The target was a bacterial molybdenum cofactor carrier.

Target sequence: MLKKIMSGGQTGVDRAALDAAIAAGLAHGGWCPKGRLSEDGMVPSYYLLDETPRSGYLQRTAWNVRDSDGTLIIARRGLSGGSRYTRECALYAARPVMIVQPEDRDVSSAIYGWIVRHGLATLNVAGPRASSDPDIYAEARSIVEAFIGCDRRNTPEGF

Starting minibinder sequence: EEFYDVNMFDLIKELKKHAKSPEDFMEFMDFLFDNIDFEEIDEDDGGYIRFSKEQLEKIEKKLKQ

Predicted complex (target, then binder):
């Protein structure tokens, strides 16, 4: 049963995941860089993120992988930059990781199935920042809202 | 002043190569963050970490333990 969404608080996919969790009444959290750094300034304080000891993005990304049950990456083909670094951290740490493209058919159902198969309670969500992919925030938010909805509909009631 | 630019993907691959377990890999990552005051250089296709020779020697010593 999914209980919490984490991210680094960056624009794009990170922020979309936090906004989707808040809108659904789901717990949210994660590590952000010292100084609450993001490309659009300080991560707003109503996102309940903790700061890593270092500024910069490498530590907070590694800690979000470490401190979650699994990592979902929402990105177009050909991972680069921070999204690729996130994948490599998860793989090398032997943590579950799933990569999806926004255009994938039935993507939210596939993510839900993966969450159930791995018994994920705390999910780290990652992907490109808004400056790298201007459409990604809206697409990621829709995907995350949808798989939270799958979790609610498929949760056994009255058994 | 002599500096060494290391592609961040090559760096974490090297850490993984020396790690005896996934937990060991995360320990090497935390060693790097806690003990090396490196500079991150952000680029479009990925990034680089800029090390001094002294910093690289610290990392190499840790990996050989």

All structures here were modeled, and every statement about binding is a prediction drawn from a computed score of the interface, not a measurement.

The F9Y/F33Y mutant was predicted to bind far more weakly than the starting design, which remained the running best. In the binder's first helix, F9 had rested against target G81, R84 and Y85, whereas Y9 kept only R84. In the second helix, Y33 gained hydrogen bonds to the backbone of target L58 and Q59 but lost F33's contact with A62. The added hydroxyls may have disturbed the seating of one or both rings.

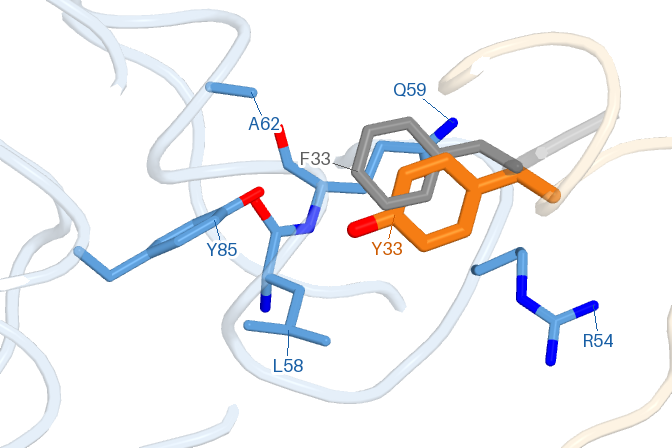
F33Y beside target R54, L58, Q59, A62 and Y85, with the old side chain in gray, the new one in orange and the target's residues in blue. The close-ups each come from a single predicted structure, whose polar contacts are dashed; the discussion ignores those that don't recur across predictions.

D30Y/E40M decreased predicted affinity sharply. In the second helix, binder D30 had formed a hydrogen bond with target W63 and a salt bridge with R66. On the second strand, binder E40 had lain against target G56 and L58 and hydrogen-bonded to the Y57 backbone. Both carboxylates were removed, but the mutant could not be placed reliably on the target, so its own contacts offered no explanation.

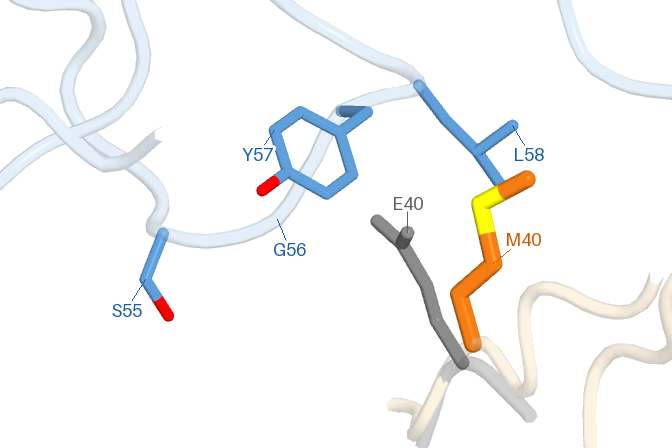
E40M near target S55, G56, Y57 and L58, with the mutant overlaid on the earlier design's pose.

For F33N/D44Y, the predicted effect was strongly negative. Binder N33 kept the backbone hydrogen bond to target R54, but of the surface that F33 had covered (R54, L58, Q59 and A62) it packed only against Q59. Binder F38 also lost its hold on R54. Loop position 44 made no lasting contact before or after, so the small, polar asparagine was the likelier cause.

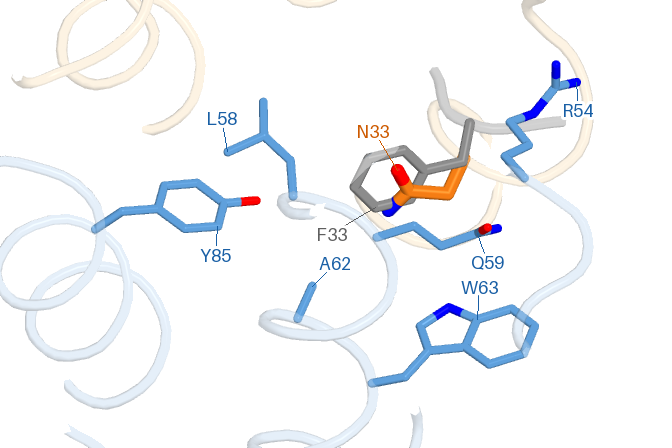
F33N among target R54, L58, Q59, A62, W63 and Y85.

F33S/G46H was expected to be a much weaker binder. S33 only grazed target Q59 and no longer made the backbone bond to R54. In a binder loop, G46 had brushed target G81, while H46 found no regular partner. Serine probably left the phenyl ring's site unfilled, although losing a flexible glycine could also have mattered.

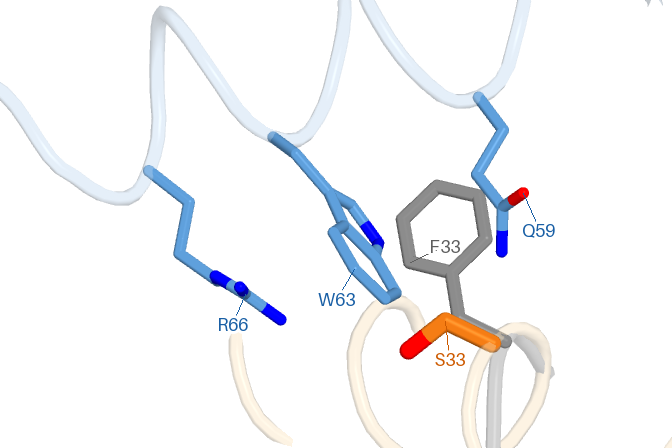
F33S with target Q59, W63 and R66, the old binder overlaid on the new pose.

K16I/D30I left predicted affinity about the same and was not carried forward. In the first helix, I16 lay against target Y92 as K16 had, suggesting that hydrocarbon was enough for this contact. I30 gave up the bonds to target W63 and R66 and only skimmed the arginine. Either those bonds contributed modestly, or gains such as binder F9 reaching target E88 and F25 reaching C89 made up for them.

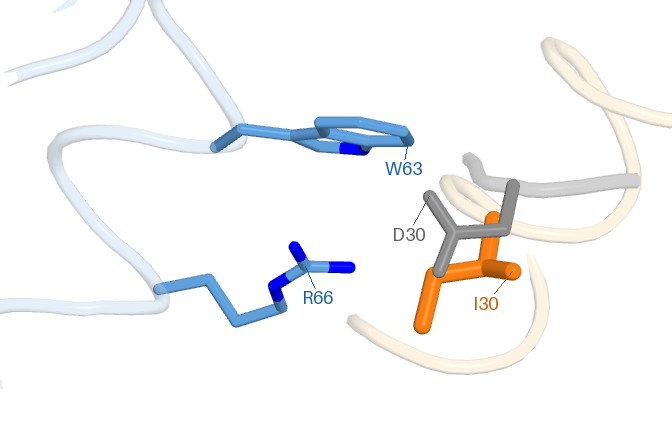
D30I next to target W63 and R66.

With M29A/E40L, predicted affinity decreased steeply. Binder M29, in the second helix, had leaned on target Y85, and alanine offered much less surface for that. Leucine could not supply a side-chain hydrogen bond in place of E40. No trustworthy bound arrangement emerged, just as with the earlier E40M mutant, which cast suspicion on position 40 without isolating it.

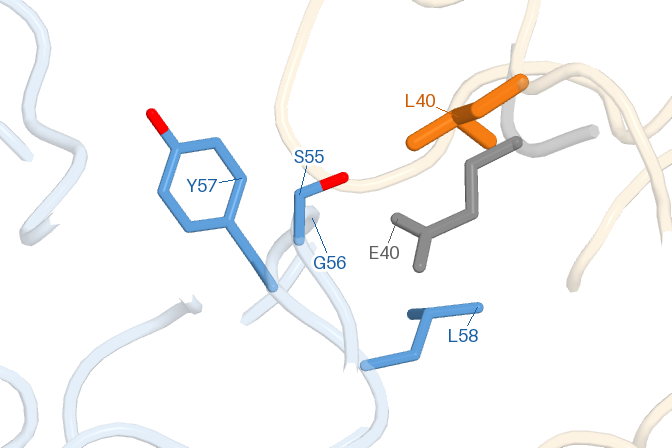
E40L near target S55, G56, Y57 and L58.

I12K/F38Y was inferior by the score. Binder I12, in the first helix, had fitted against target Y85, E88 and Y92. K12 kept the tyrosines and hydrogen-bonded to the Y85 backbone, but lost E88. In a binder loop, Y38 preserved the contacts of F38 with target R54 and added a hydrogen bond. Meanwhile, binder M8 left target Y85 and binder I49 left L58. Putting a charge in a largely nonpolar patch may have cost more than the new bonds returned.

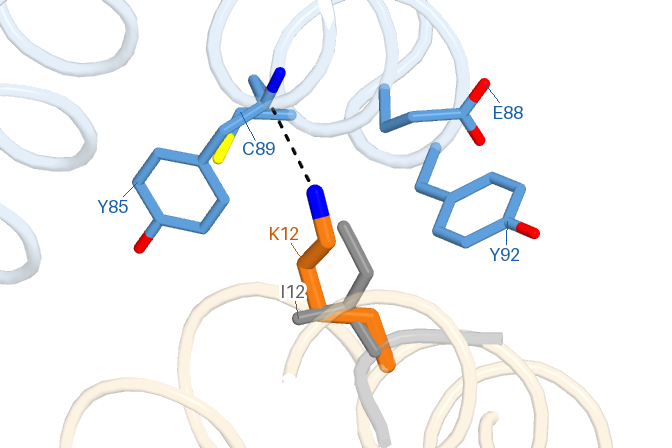
I12K among target Y85, E88, C89 and Y92.

The I12Y/K16F mutant was predicted to bind more weakly. Y12 reached target L58 and C89 and kept E88 and Y92, but lost Y85, while F16 stayed on Y92. The salt bridge from binder D42 to target R129 also disappeared. Bulky rings on neighboring helical turns may have fitted awkwardly, though the contacts did not clearly account for the decline.

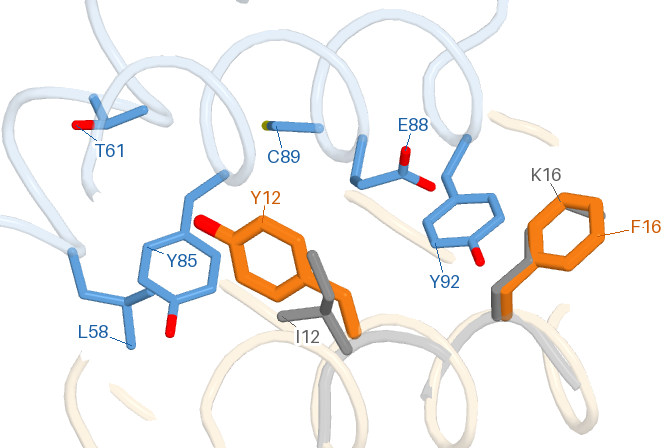
I12Y and K16F with target L58, T61, Y85, E88, C89 and Y92.

The predicted effect of F9L/F33M was roughly neutral, and the starting design stayed the running best. L9 held on to target R84 and Y85. M33 retained the backbone bond to target R54 and packed against L58 and Q59. Neither site appeared to require an aromatic ring, perhaps because these nonpolar substitutes still covered Y85 and L58.

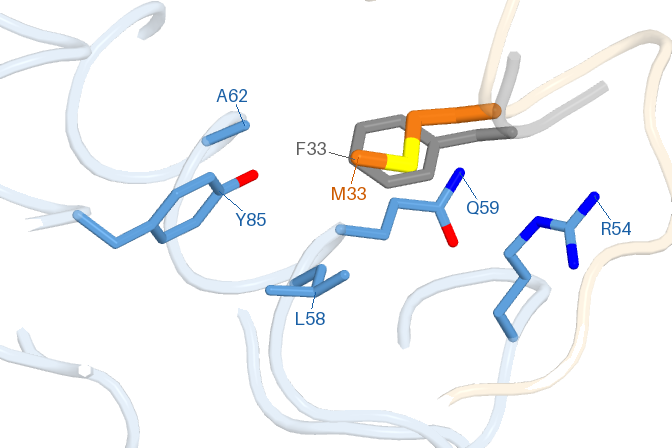
F33M among target R54, L58, Q59, A62 and Y85.

F9N/F33L was far inferior by the score. N9 touched only target R84, and L33 packed only against Q59 while keeping the backbone bond to R54. Compared with F9L/F33M, the contacts with target Y85 and L58 were missing. Asparagine may have been too polar for the first site, or branched leucine may have lacked methionine's reach at the second.

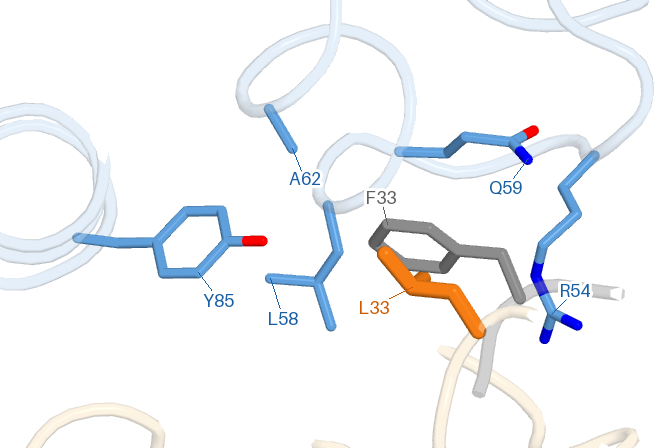
F33L among target R54, L58, Q59, A62 and Y85.

I12L/D30E increased predicted affinity and became the running best. L12 sat against target Y85 and Y92, though it missed E88 in this model. E30 kept the hydrogen bond to target W63 and the salt bridge with R66, and it now packed against the tryptophan too, plausibly thanks to its extra methylene. Binder F38 gained target L58, while the bridge from binder D42 to R129 was lost. The gain could not be assigned to either replacement alone.

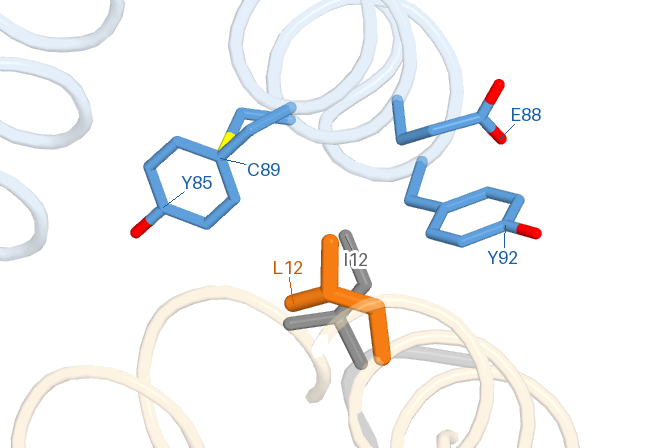
I12L among target Y85, E88, C89 and Y92.

Against this running best, F25Q/F33M was predicted to bind much more weakly. In the second helix, F25 had covered target Y92 and A93, but Q25 kept only Y92. Binder F9, K16 and P22 lost contact with target Y85, Y92 and A93, respectively. M33 made the same contacts as in the neutral F9L/F33M mutant, so the polar glutamine seemed the likelier source of the loosening.

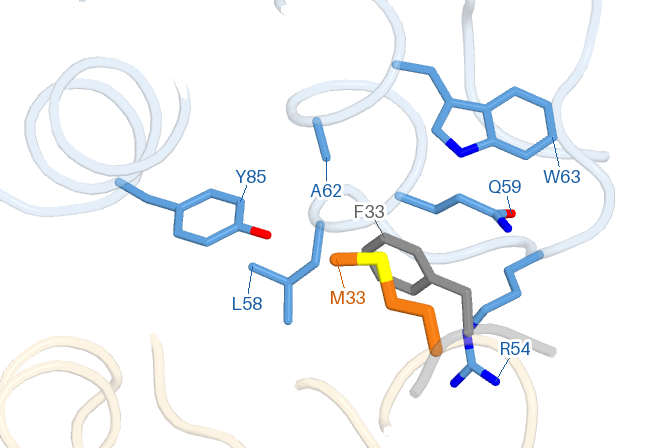
F33M with target R54, L58, Q59, A62, W63 and Y85.

E43V/D44E was expected to be a stronger binder and took over as the running best, with L12 and E30 retained. Neither loop residue had engaged the target consistently before. Now V43 packed against target L58, and E44 hydrogen-bonded to Q10, lay against Y57 and R129, and made backbone hydrogen bonds with G82 and R129. Binder D45 also formed a salt bridge with R129. Anchoring this loop apparently outweighed the loss of binder F38's contact with L58 and the approach of binder K13 to the like-charged target R84.

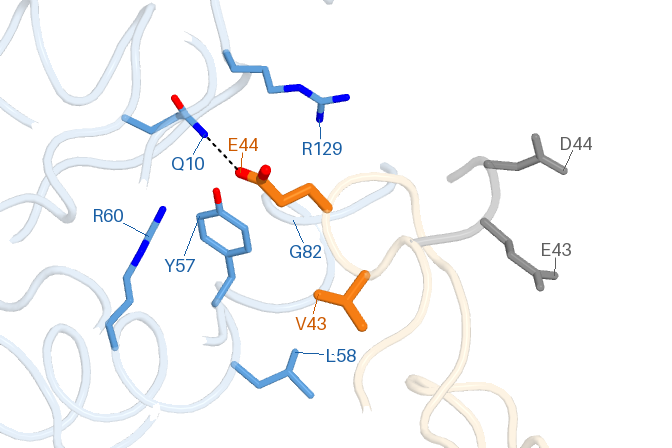
D44E and E43V with target Q10, Y57, L58, R60, G82 and R129, the old binder overlaid on the new pose.

F38Y/E44N scored about level with the running best and was not kept. Y38 added a hydrogen bond to target R54 and touched L58. N44 lost the bond to target Q10 and the packing on R129, yet kept Y57 and the backbone bonds to G82 and R129. The loop could evidently stay seated without a charge at 44, although gains at 38 may have masked a cost.

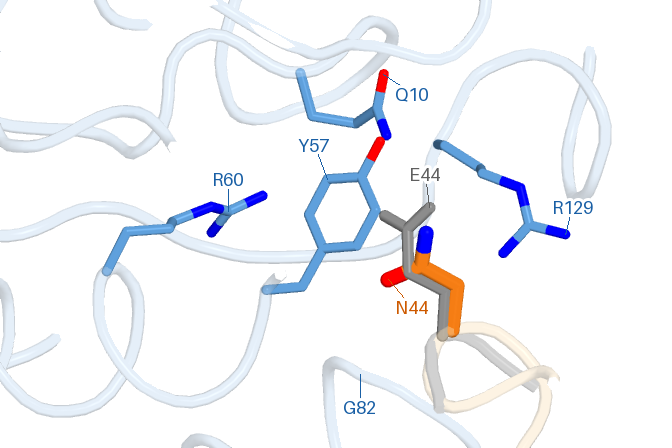
E44N near target Q10, Y57, R60, G82 and R129.

Predicted affinity decreased with F25M/E30Y. M25 kept target Y92 but lost A93, as glutamine had. Y30 rested against target R66 without the salt bridge or any contact with W63, and binder M26 slipped off R66. Since isoleucine at 30 had been tolerated in an earlier mutant, the missing charge may not have been the whole cause, and the loss of the ring at 25 may have contributed.

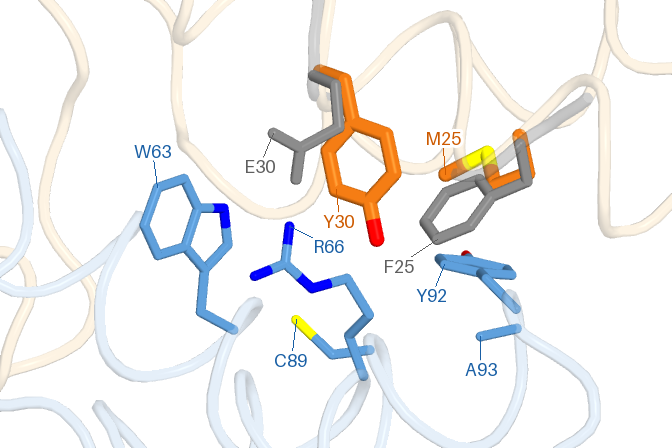
E30Y and F25M with target W63, R66, C89, Y92 and A93.

V43R/E44S had a negative predicted effect. Both residues lost their steady contacts with the target, and the salt bridge from binder D45 to target R129 went with them. Arginine was probably a poor partner for target L58, especially with the positive R129 near this loop, and serine may have been too small to hold the place of E44.

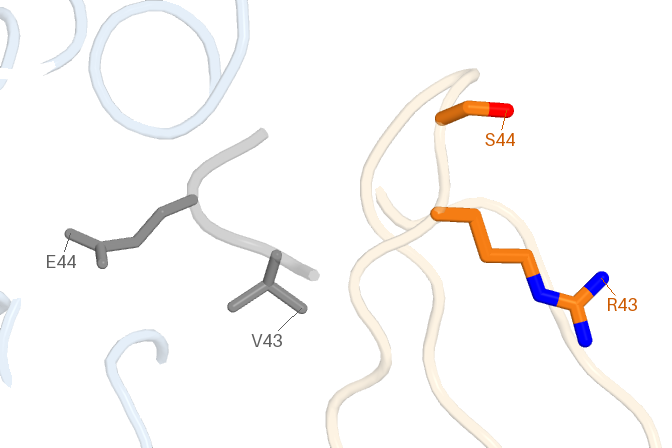
E44S and V43R, with the old binder overlaid on the new pose and no target residue near enough to be drawn.

K13L/K16I was expected to be a weaker binder. L13, in the first helix, removed the positive charge near target R84 but made only glancing contact with Y92, while I16 again took the lysine's place on Y92. Binder E44 gained a salt bridge with target R60, and binder M8 lost Y85. These contacts did not readily explain the result, and relieving an apparent repulsion brought no net benefit.

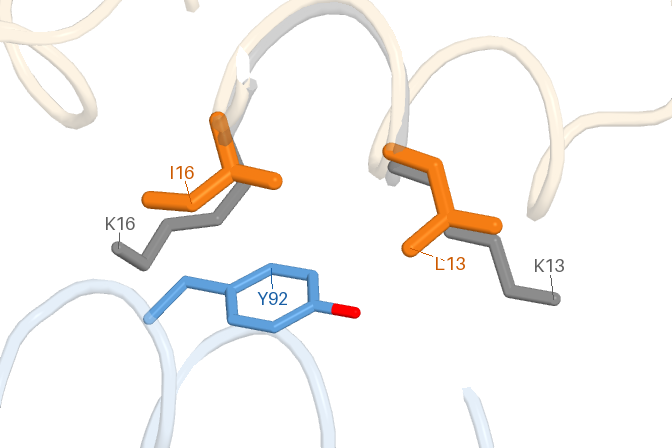
K16I and K13L beside target Y92.

The F38K/E40F mutant was inferior by the score. K38 lost both the packing and the backbone bond to target R54, possibly through charge repulsion. F40 abandoned target G56, Y57 and L58, and binder E39 moved in to contact G56 and bond to the Y57 backbone. Binder V43 also left L58. That a neighboring glutamate stepped in suggested that this stretch of target backbone favors a hydrogen-bond acceptor.

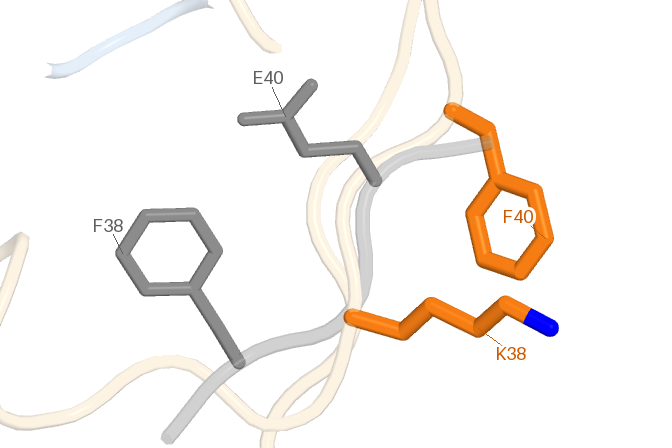
E40F and F38K, with the old binder overlaid on the new pose and no target residue within drawing range.

M8E/I49Y was predicted to bind more weakly. In the first helix, E8 kept the contact of M8 with target Y85 and added L58. On the third strand, Y49 stayed against target L58 and hydrogen-bonded to Y85. However, binder M26 lost target A93, M29 lost Y85, and E30 lost its hydrogen bond to W63. Extra charge and bulk in this nonpolar region may have nudged the second helix out of place.

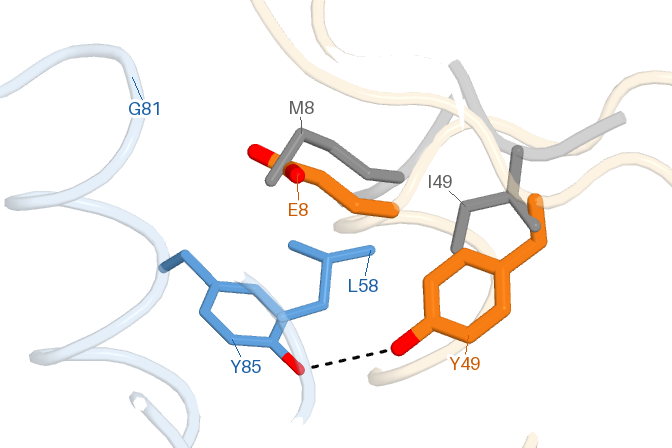
M8E and I49Y near target L58, G81 and Y85.

The best design overall was I12L/D30E/E43V/D44E, which had a confidently modeled interface and was predicted to bind far more tightly than the starting design.

Final sequence: EEFYDVNMFDLLKELKKHAKSPEDFMEFMEFLFDNIDFEEIDVEDGGYIRFSKEQLEKIEKKLKQ

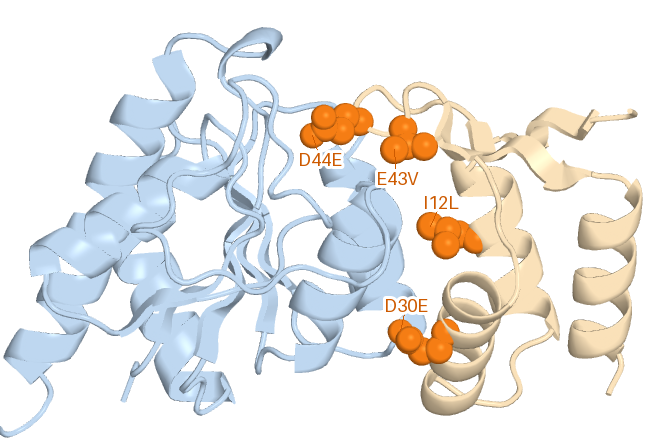
The whole final complex, with the target in pale blue, the binder in pale orange and the side chains that differ from the start as orange spheres.

The predictions favor nonpolar cover over target L58, Y85, Y92 and A93, bordered by well-placed polar groups. Because replacements were tested in pairs, the preferences at single positions are inferences. On the binder's helices, they favor methionine at 8 and 29 and phenylalanine or leucine at 9 against target Y85, a medium aliphatic residue such as leucine at 12 between Y85 and Y92, and phenylalanine at 25 over Y92 and A93. Binder position 33 appears to need a large nonpolar side chain that reaches target L58, with phenylalanine the safest and methionine tolerated in one pairing. At 30, glutamate suits target W63 and R66, although its charge did not seem essential.

Outside the helices, the models favor an aromatic residue at binder 38 against target R54, glutamate at 40 toward the backbone of Y57 and L58, and valine at 43 and isoleucine at 49 on L58. Glutamate, or perhaps asparagine, at binder 44 seats the loop by target Y57, G82 and R129, with binder D45 pairing with R129. The predictions argue against small or polar residues at binder 9, 25 and 33, lysine or tyrosine at 12, hydrophobic replacements at 40, and positive charges at 38 and 43. New hydrogen bonds were generally not expected to pay off when they came with a loss of nonpolar packing.